Designing a minibinder against a Sphingomonadaceae STAS/SEC14 domain-containing protein

The chemical problem at this site was a mixed surface. Leucines, an isoleucine and alanines, spread over helices and loops, sat beside arginine, histidine and exposed backbone. A binder covering such a patch has to bury nonpolar groups while compensating polar ones for the water they lose.

Target sequence, possibly one domain of the protein: MPDCHYALTFRPDLRLMDVAWHRHFTVNDVAAYARACWTEFDRHGFYPGYLLRMDMSRSAIQPQNALAMFRTHFAGFPQARRIAIVTASALARLQVQREMTQSYLQIFDRADTAFAWLTQDVAAVA

Starting binder, 94 residues: MTYEELKNLSEEELEEFLENDPKEFVDIFLDNLSFDELRKLLKKYQEDDHAEKVVEEMKDYKKNGAPDDEKSRIALLFIGIDLIDVIYQMRYNQ

Structure prediction before any mutation:
Amino acid sequence: MPDCHYALTFRPDLRLMDVAWHRHFTVNDVAAYARACWTEFDRHGFYPGYLLRMDMSRSAIQPQNALAMFRTHFAGFPQARRIAIVTASALARLQVQREMTQSYLQIFDRADTAFAWLTQDVAAVA
Amino acid sequence: MTYEELKNLSEEELEEFLENDPKEFVDIFLDNLSFDELRKLLKKYQEDDHAEKVVEEMKDYKKNGAPDDEKSRIALLFIGIDLIDVIYQMRYNQ
């Protein structure tokens, strides 16, 4: 569908759930996004211990009501082994740090450095 | 910049303004709204205890100012994030 406010890709070869946000979420947007995440996660055969990249570099900070819906709809979602957030925004960094406290989460300015950090254990011996 | 002009900035412009000039950003609200008006505005879009926390932080800022240090800058950025939240919720009518 055109004009989607997110992109969601699963890389089973890397056990990577790869997400990009293109704009802010309304409450209804979060519900639809969460349904897609839950459905596609199961469809691709993913389970706890996967890698997650969330590229927020192209969206504004999220409204409080959307953040509340993220907490509700993702309650019980399978736990990632690593979470990489991509943003160069000082405001987005602060918002993430206030909302997400997982010890296995890191914030990166660039998508490529986030990817390298996520896949460090998957890399083939050169 | 006027309060009306600020409320009509794009998302990118609002966030850039807050990042670059958090004191001026917060001062626009303080210069245009009483604490009672701020409380009412914040409670319309946010949980009551969160709204009260933001108002108390703005009172502290108005009374004591903000030193030029990173801790004070971060405190103003968090106030600004919560004020931007109100602007976004007013625009997007949740």

The structures were computed, not measured, so every effect on binding described here is a prediction too. The binder initially met the target through helices 2 and 6. Each step was compared with the parent sequence, meaning the best design up to that point. Target residues are labelled as such, and all others belong to the binder.

Step 1. With L18K+Q89H, the modelled interface deteriorated sharply. L18 on helix 2 had rested against target L91, while Q89 on helix 6 had only grazed target P63, Q64 and N65. The variant could not be placed reliably, so its contacts were unknown. A charge beside a leucine is a plausible cost, but the two replacements were not separated.

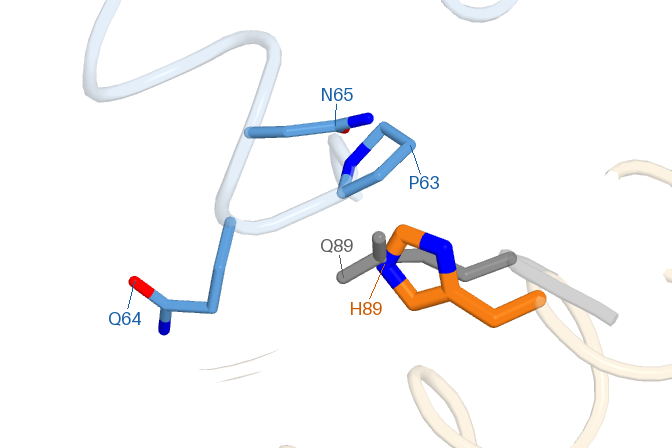
Q89H near target P63, Q64 and N65, with the variant laid onto the earlier pose, the old side chain gray, the new one orange and target residues blue. Each close-up shows one of several predicted models, with close polar atoms joined by dashes; the description keeps to bonds found in a majority of the models.

Step 2. F78E made the modelled interaction stronger. On helix 6, the phenylalanine had lain against target L94 and R98, whereas the glutamate formed a salt bridge with R98. Pairing with that positive charge apparently outweighed losing both the ring's packing and a hydrogen bond from E19 to target S89. This variant became the parent sequence.

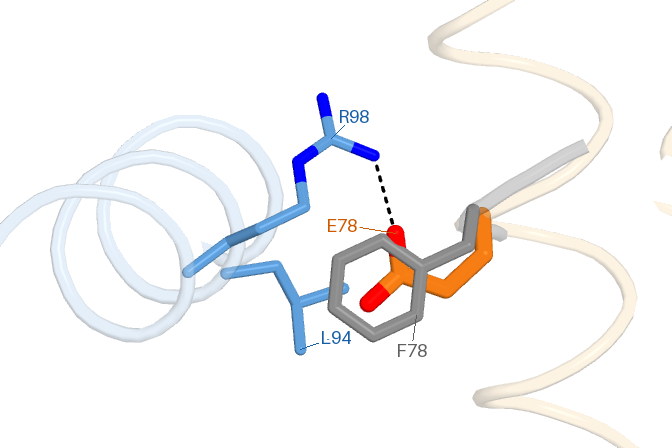
F78E with target L94 and R98.

Step 3. The modelled interface deteriorated with D82Y+I84W, both on helix 6. Y82 hydrogen-bonded to target R98 and lay against it, but gave up the aspartate's salt bridge. W84 reached target I61, Q62 and P63, where the isoleucine had made little contact. E19 regained target S89, but E11 lost target H24 and A60, and Y88 also left A60. Either the lost charge or the added bulk could have been responsible.

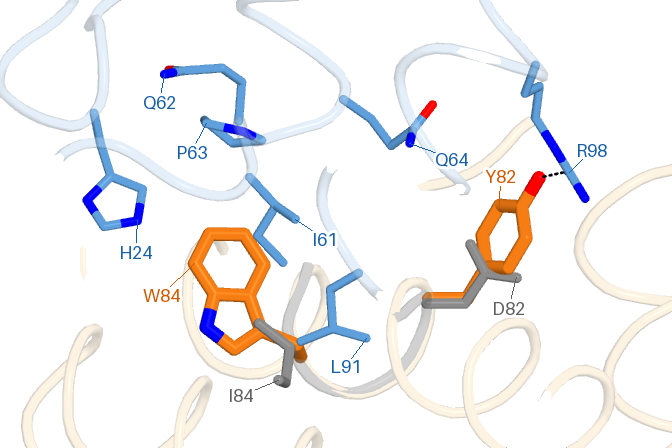
D82Y+I84W with target I61, Q62, P63 and R98.

Step 4. I81K left the modelled interaction much weaker. This helix 6 isoleucine had nestled among target I61, L91 and L94. Lysine kept I61 and reached target Q95, but lost the leucines and brought its positive charge close to target R98. Poorer hydrophobic burial and charge repulsion probably both contributed.

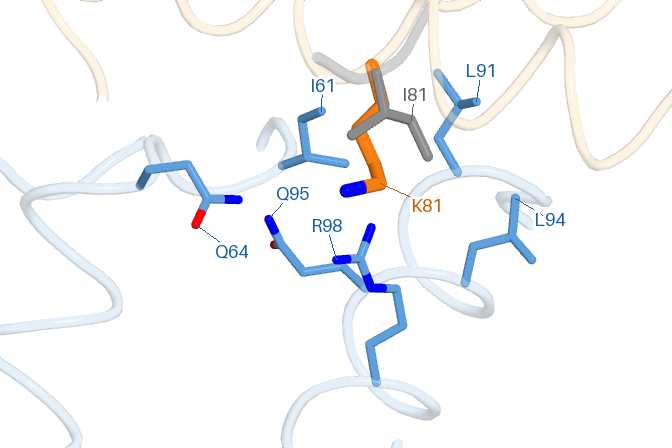
I81K with target I61, L91, L94, Q95 and R98.

Step 5. After E19K, the modelled interface deteriorated badly. The helix 2 glutamate had touched target A90 and hydrogen-bonded to its backbone, and the variant had no dependable binding geometry. Backbone NH groups near the start of a helix often favor an acidic partner, a role that lysine cannot fill.

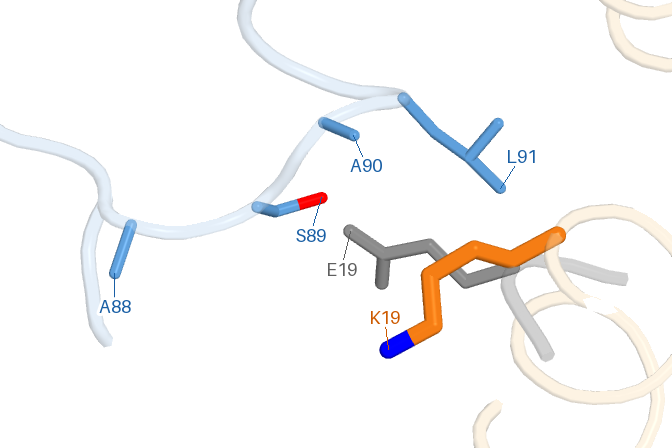
E19K with target S89, A90 and L91.

Step 6. Y88F weakened the modelled interaction considerably. Both rings lay against target A60 from helix 6, so the contacts did not explain the result. The only chemical difference was the hydroxyl, which had no identified hydrogen-bond partner on the target.

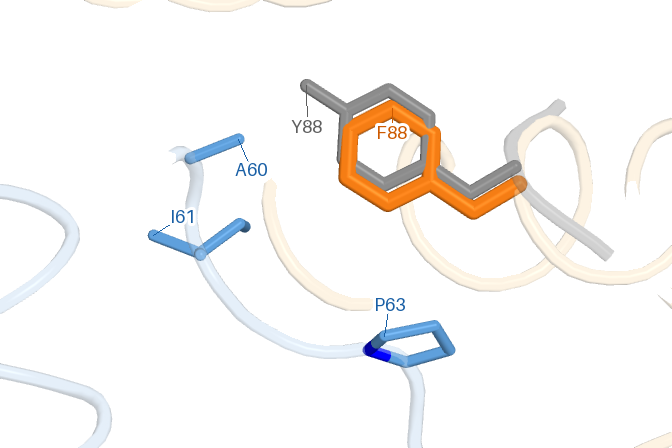
Y88F with target A60, I61 and P63.

Step 7. E15L+D85H caused a large deterioration in the modelled interface. E15 on helix 2 had fitted against target A60, I61 and L91 and hydrogen-bonded to the I61 backbone. D85 on helix 6 had touched target Q64 and bonded to its backbone. No trustworthy arrangement emerged for the variant. Leucine could not make the glutamate's hydrogen bond and histidine added bulk, but neither could be singled out.

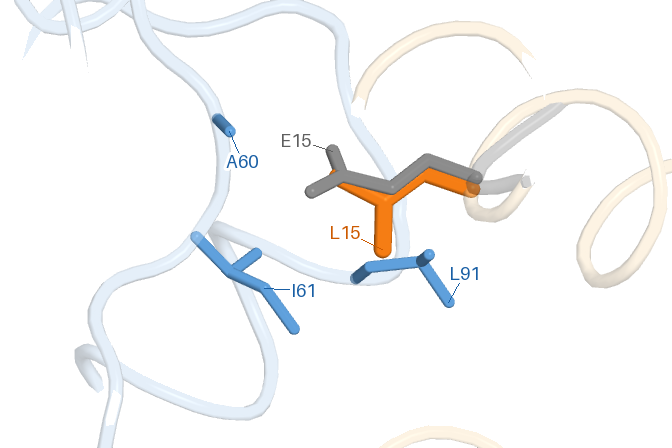
E15L near target A60, I61 and L91, with the variant laid onto the earlier pose.

Step 8. The modelled interaction became far weaker with I81L+Y92R. L81 retained target L91 and L94 but lost I61, perhaps because leucine branches farther from the backbone. Near the end of helix 6, R92 kept the tyrosine's contact with target H24, adding a hydrogen bond to it and a contact with target P63. Y88 lost target A60. This pair alone could not show which replacement was costly.

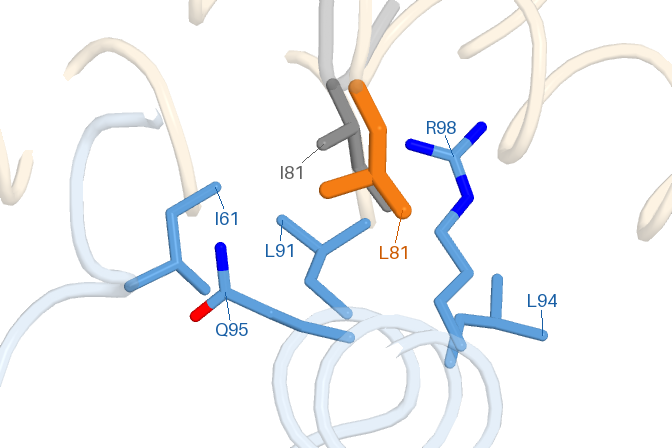
I81L with target I61, L91 and L94.

Step 9. Y92R by itself also made the modelled interaction much weaker. The arginine lay against target T26 instead of H24, and the binder shifted on the target. Since this replacement was enough for a large loss, the previous step could not establish that I81L was harmful.

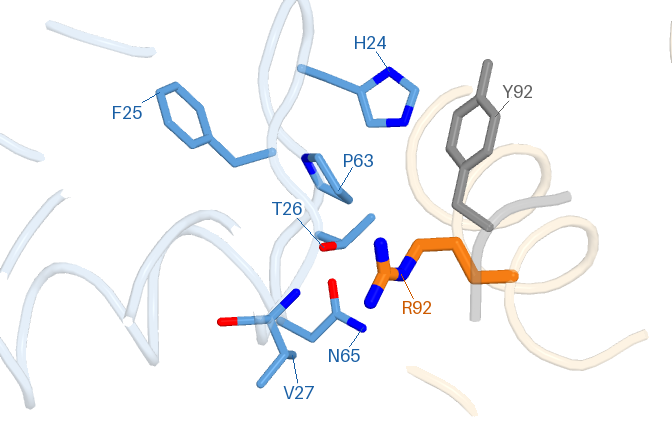
Y92R with target H24, T26 and P63.

Step 10. Under E15K, the modelled interface deteriorated severely. Lysine still touched target I61 and L91, but left A60 and hydrogen-bonded to the backbone of target S59 instead of I61. Y45 gained contacts with target P63 and N65, and E19 bonded to target S89. However, E19, I81 and Y88 lost their packing against target A90, I61 and A60, respectively. Exchanging a hydrogen-bond acceptor for a donor seems to have unsettled the surrounding fit.

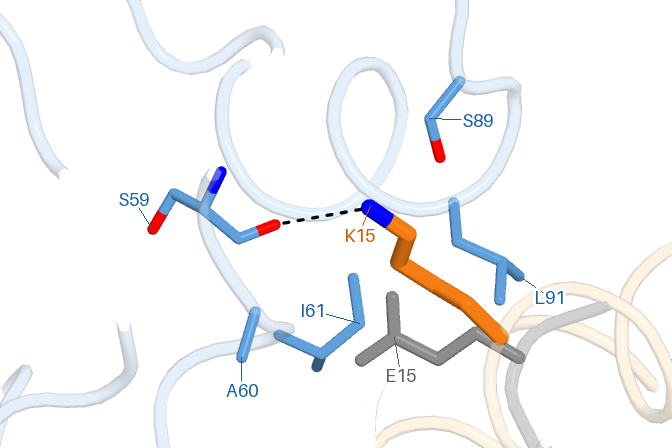
E15K with target S59, A60, I61 and L91.

Step 11. L77F produced a much weaker modelled interaction. From helix 6, both side chains contacted target L91 and L94. A rigid ring may have suited the space less well, although the unchanged partners offered no direct explanation.

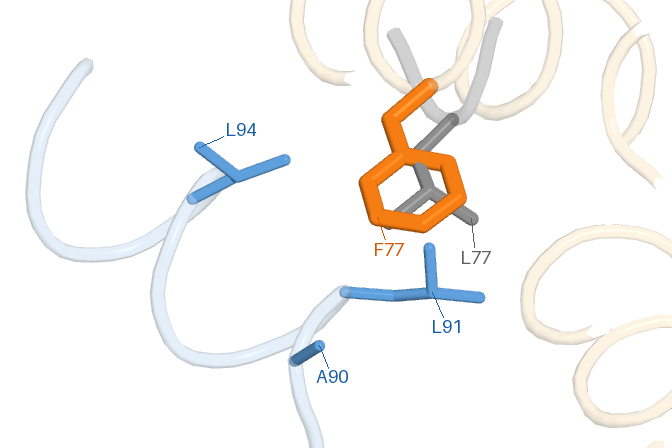
L77F with target L91 and L94.

Step 12. Q89Y+Y92V left the modelled interface about as good as before. Q89 had touched target N65 and Y92 target H24, but neither new residue held a consistent contact. E19 also lost packing against target A90, and Y88 against A60. Y45 may have compensated by contacting target P63 and N65, including a backbone-to-backbone hydrogen bond with N65. A ring at position 92 was thus dispensable in this combination, but the parent sequence was retained.

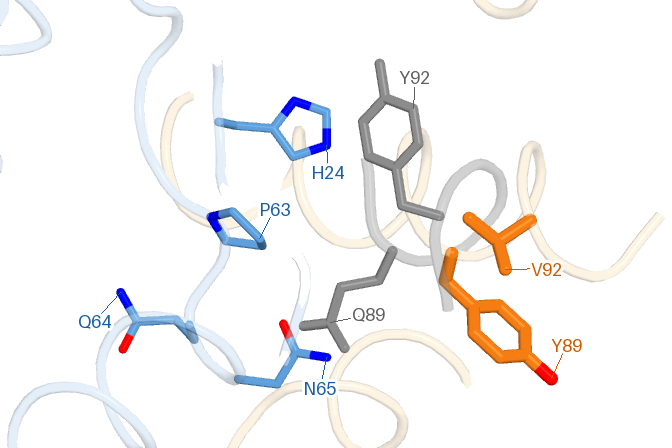
Q89Y+Y92V with target H24, P63, Q64 and N65.

Step 13. With E11D+L77I, the modelled interaction weakened greatly. The shorter D11 on helix 2 kept the hydrogen bond to target H24 but no longer reached A60. I77 touched target L91 and L94 as leucine had, while E19 lost its bond to the target A90 backbone. Shorter reach or altered branching might explain the loss, as neither was tested alone.

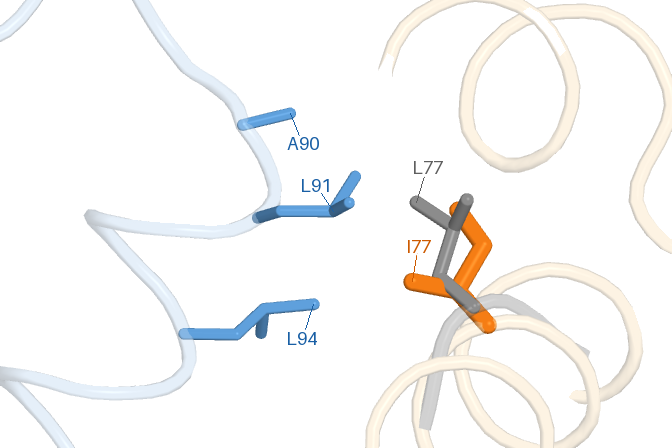
L77I with target A90, L91 and L94.

Step 14. Y92K brought a steep deterioration of the modelled interface. Where tyrosine had rested against target H24, lysine only brushed H24 and T26. Valine had been tolerated alongside Q89Y without that contact, so the lysine and arginine results suggested that a long, positively charged side chain was the problem.

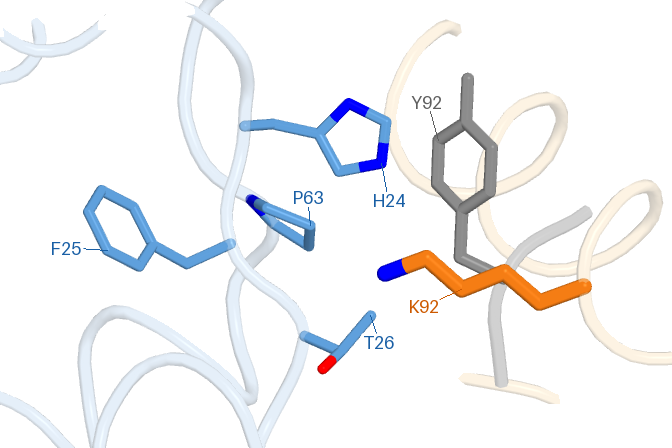
Y92K with target H24 and T26.

Step 15. The modelled interaction was far weaker with E15Q. Glutamine kept the hydrogen bond to the target I61 backbone and the contact with L91, and added a bond to target S89, but lost packing against A60 and I61. E19 and Y88 gained hydrogen bonds, while E11 lost its bond to target H24 and Y88 left target A60. Together with E15K, this suggested that the negative charge mattered and that extra hydrogen bonds could not replace it.

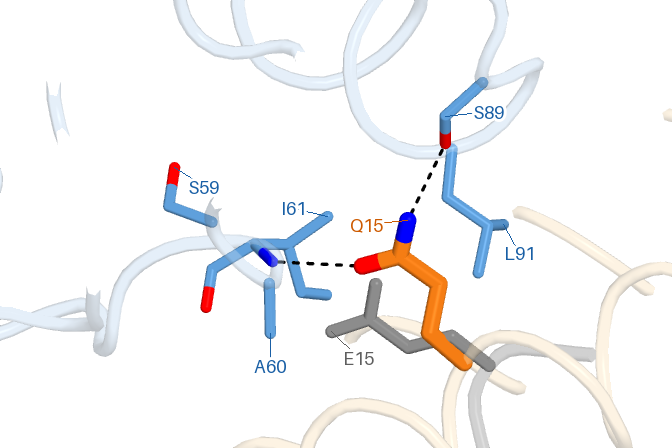
E15Q with target A60, I61, S89 and L91.

Step 16. D85G improved the modelled interface. The aspartate's contact and backbone hydrogen bond with target Q64 disappeared, and glycine merely skimmed target P63. However, Q46 in a loop and H50 on helix 5 now touched Q64, and D82 hydrogen-bonded to it. Removing the side chain may have let Q64 settle among these partners, outweighing glycine's usual cost in a helix. The parent sequence now carried F78E+D85G.

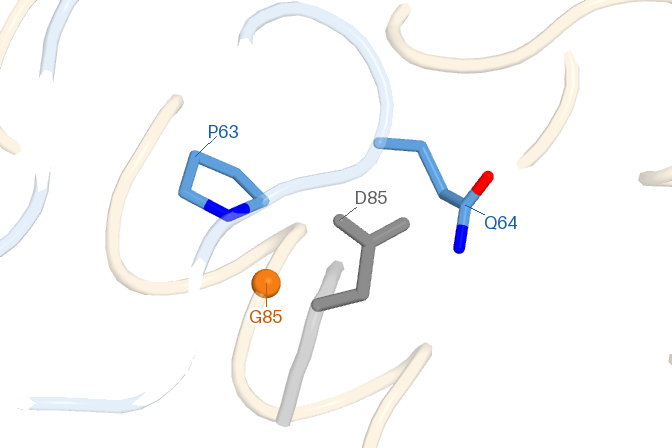
D85G with target P63 and Q64.

Step 17. L18M+E19S made the modelled interaction weaker. Methionine preserved the leucine's contact with target L91, but the short serine lost the glutamate's contact with target A90 and scarcely reached L91. Losing the acid was a plausible cause given E19K, although this pair did not isolate it.

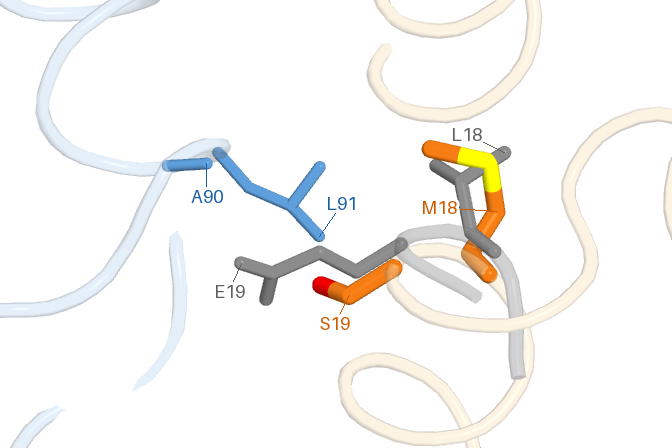
L18M+E19S with target A90 and L91.

Step 18. The modelled interface improved with L18M+Q46L. M18 stayed against target L91, and L46 in the loop stayed against target Q64. E19 gained hydrogen bonds to target S89 and the L91 backbone, and I81 reached target Q95. E78 lost packing against target R98 but kept its salt bridge, and D82 lost its bond to Q64. The gain may have come from a subtle reseating, and neither replacement could be credited alone. Both were kept.

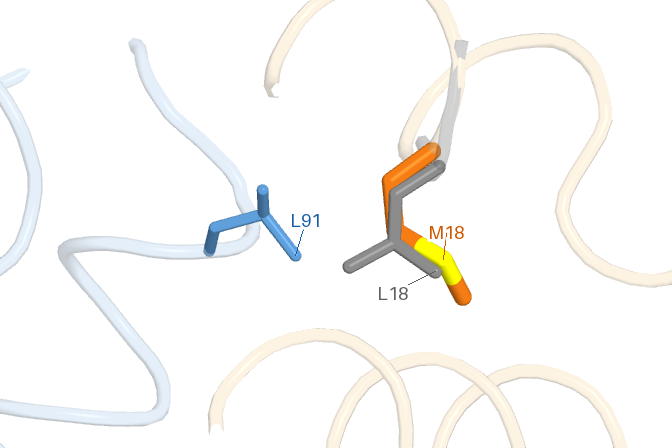
L18M with target L91.

The best design overall carried L18M+Q46L+F78E+D85G. Its modelled interface was far better than the starting one and was predicted with confidence.

Final sequence: MTYEELKNLSEEELEEFMENDPKEFVDIFLDNLSFDELRKLLKKYLEDDHAEKVVEEMKDYKKNGAPDDEKSRIALLEIGIDLIGVIYQMRYNQ

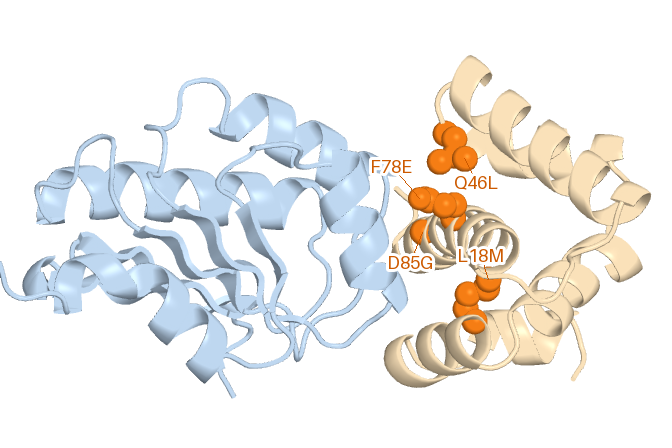
The final complex, with the target pale blue, the binder pale orange and side chains that differ from the start shown as orange spheres.

For this target, the predictions favored a hydrophobic center with acidic residues around it. I81, L77 and M18 covered the patch formed by target I61, L91 and L94, supported by I74 and I84. E15 and E19 accepted hydrogen bonds from the target backbone, E11 bonded to target H24, and E78 and D82 paired with target R98. The models also preferred tyrosine at 88 and glycine at 85, with L46 and H50 beside target Q64. They argued against positive charge at 15, 19, 81 or 92, and against phenylalanine at 77. Even E15Q and Y88F carried large predicted penalties, so chemical similarity was a poor guide at those positions.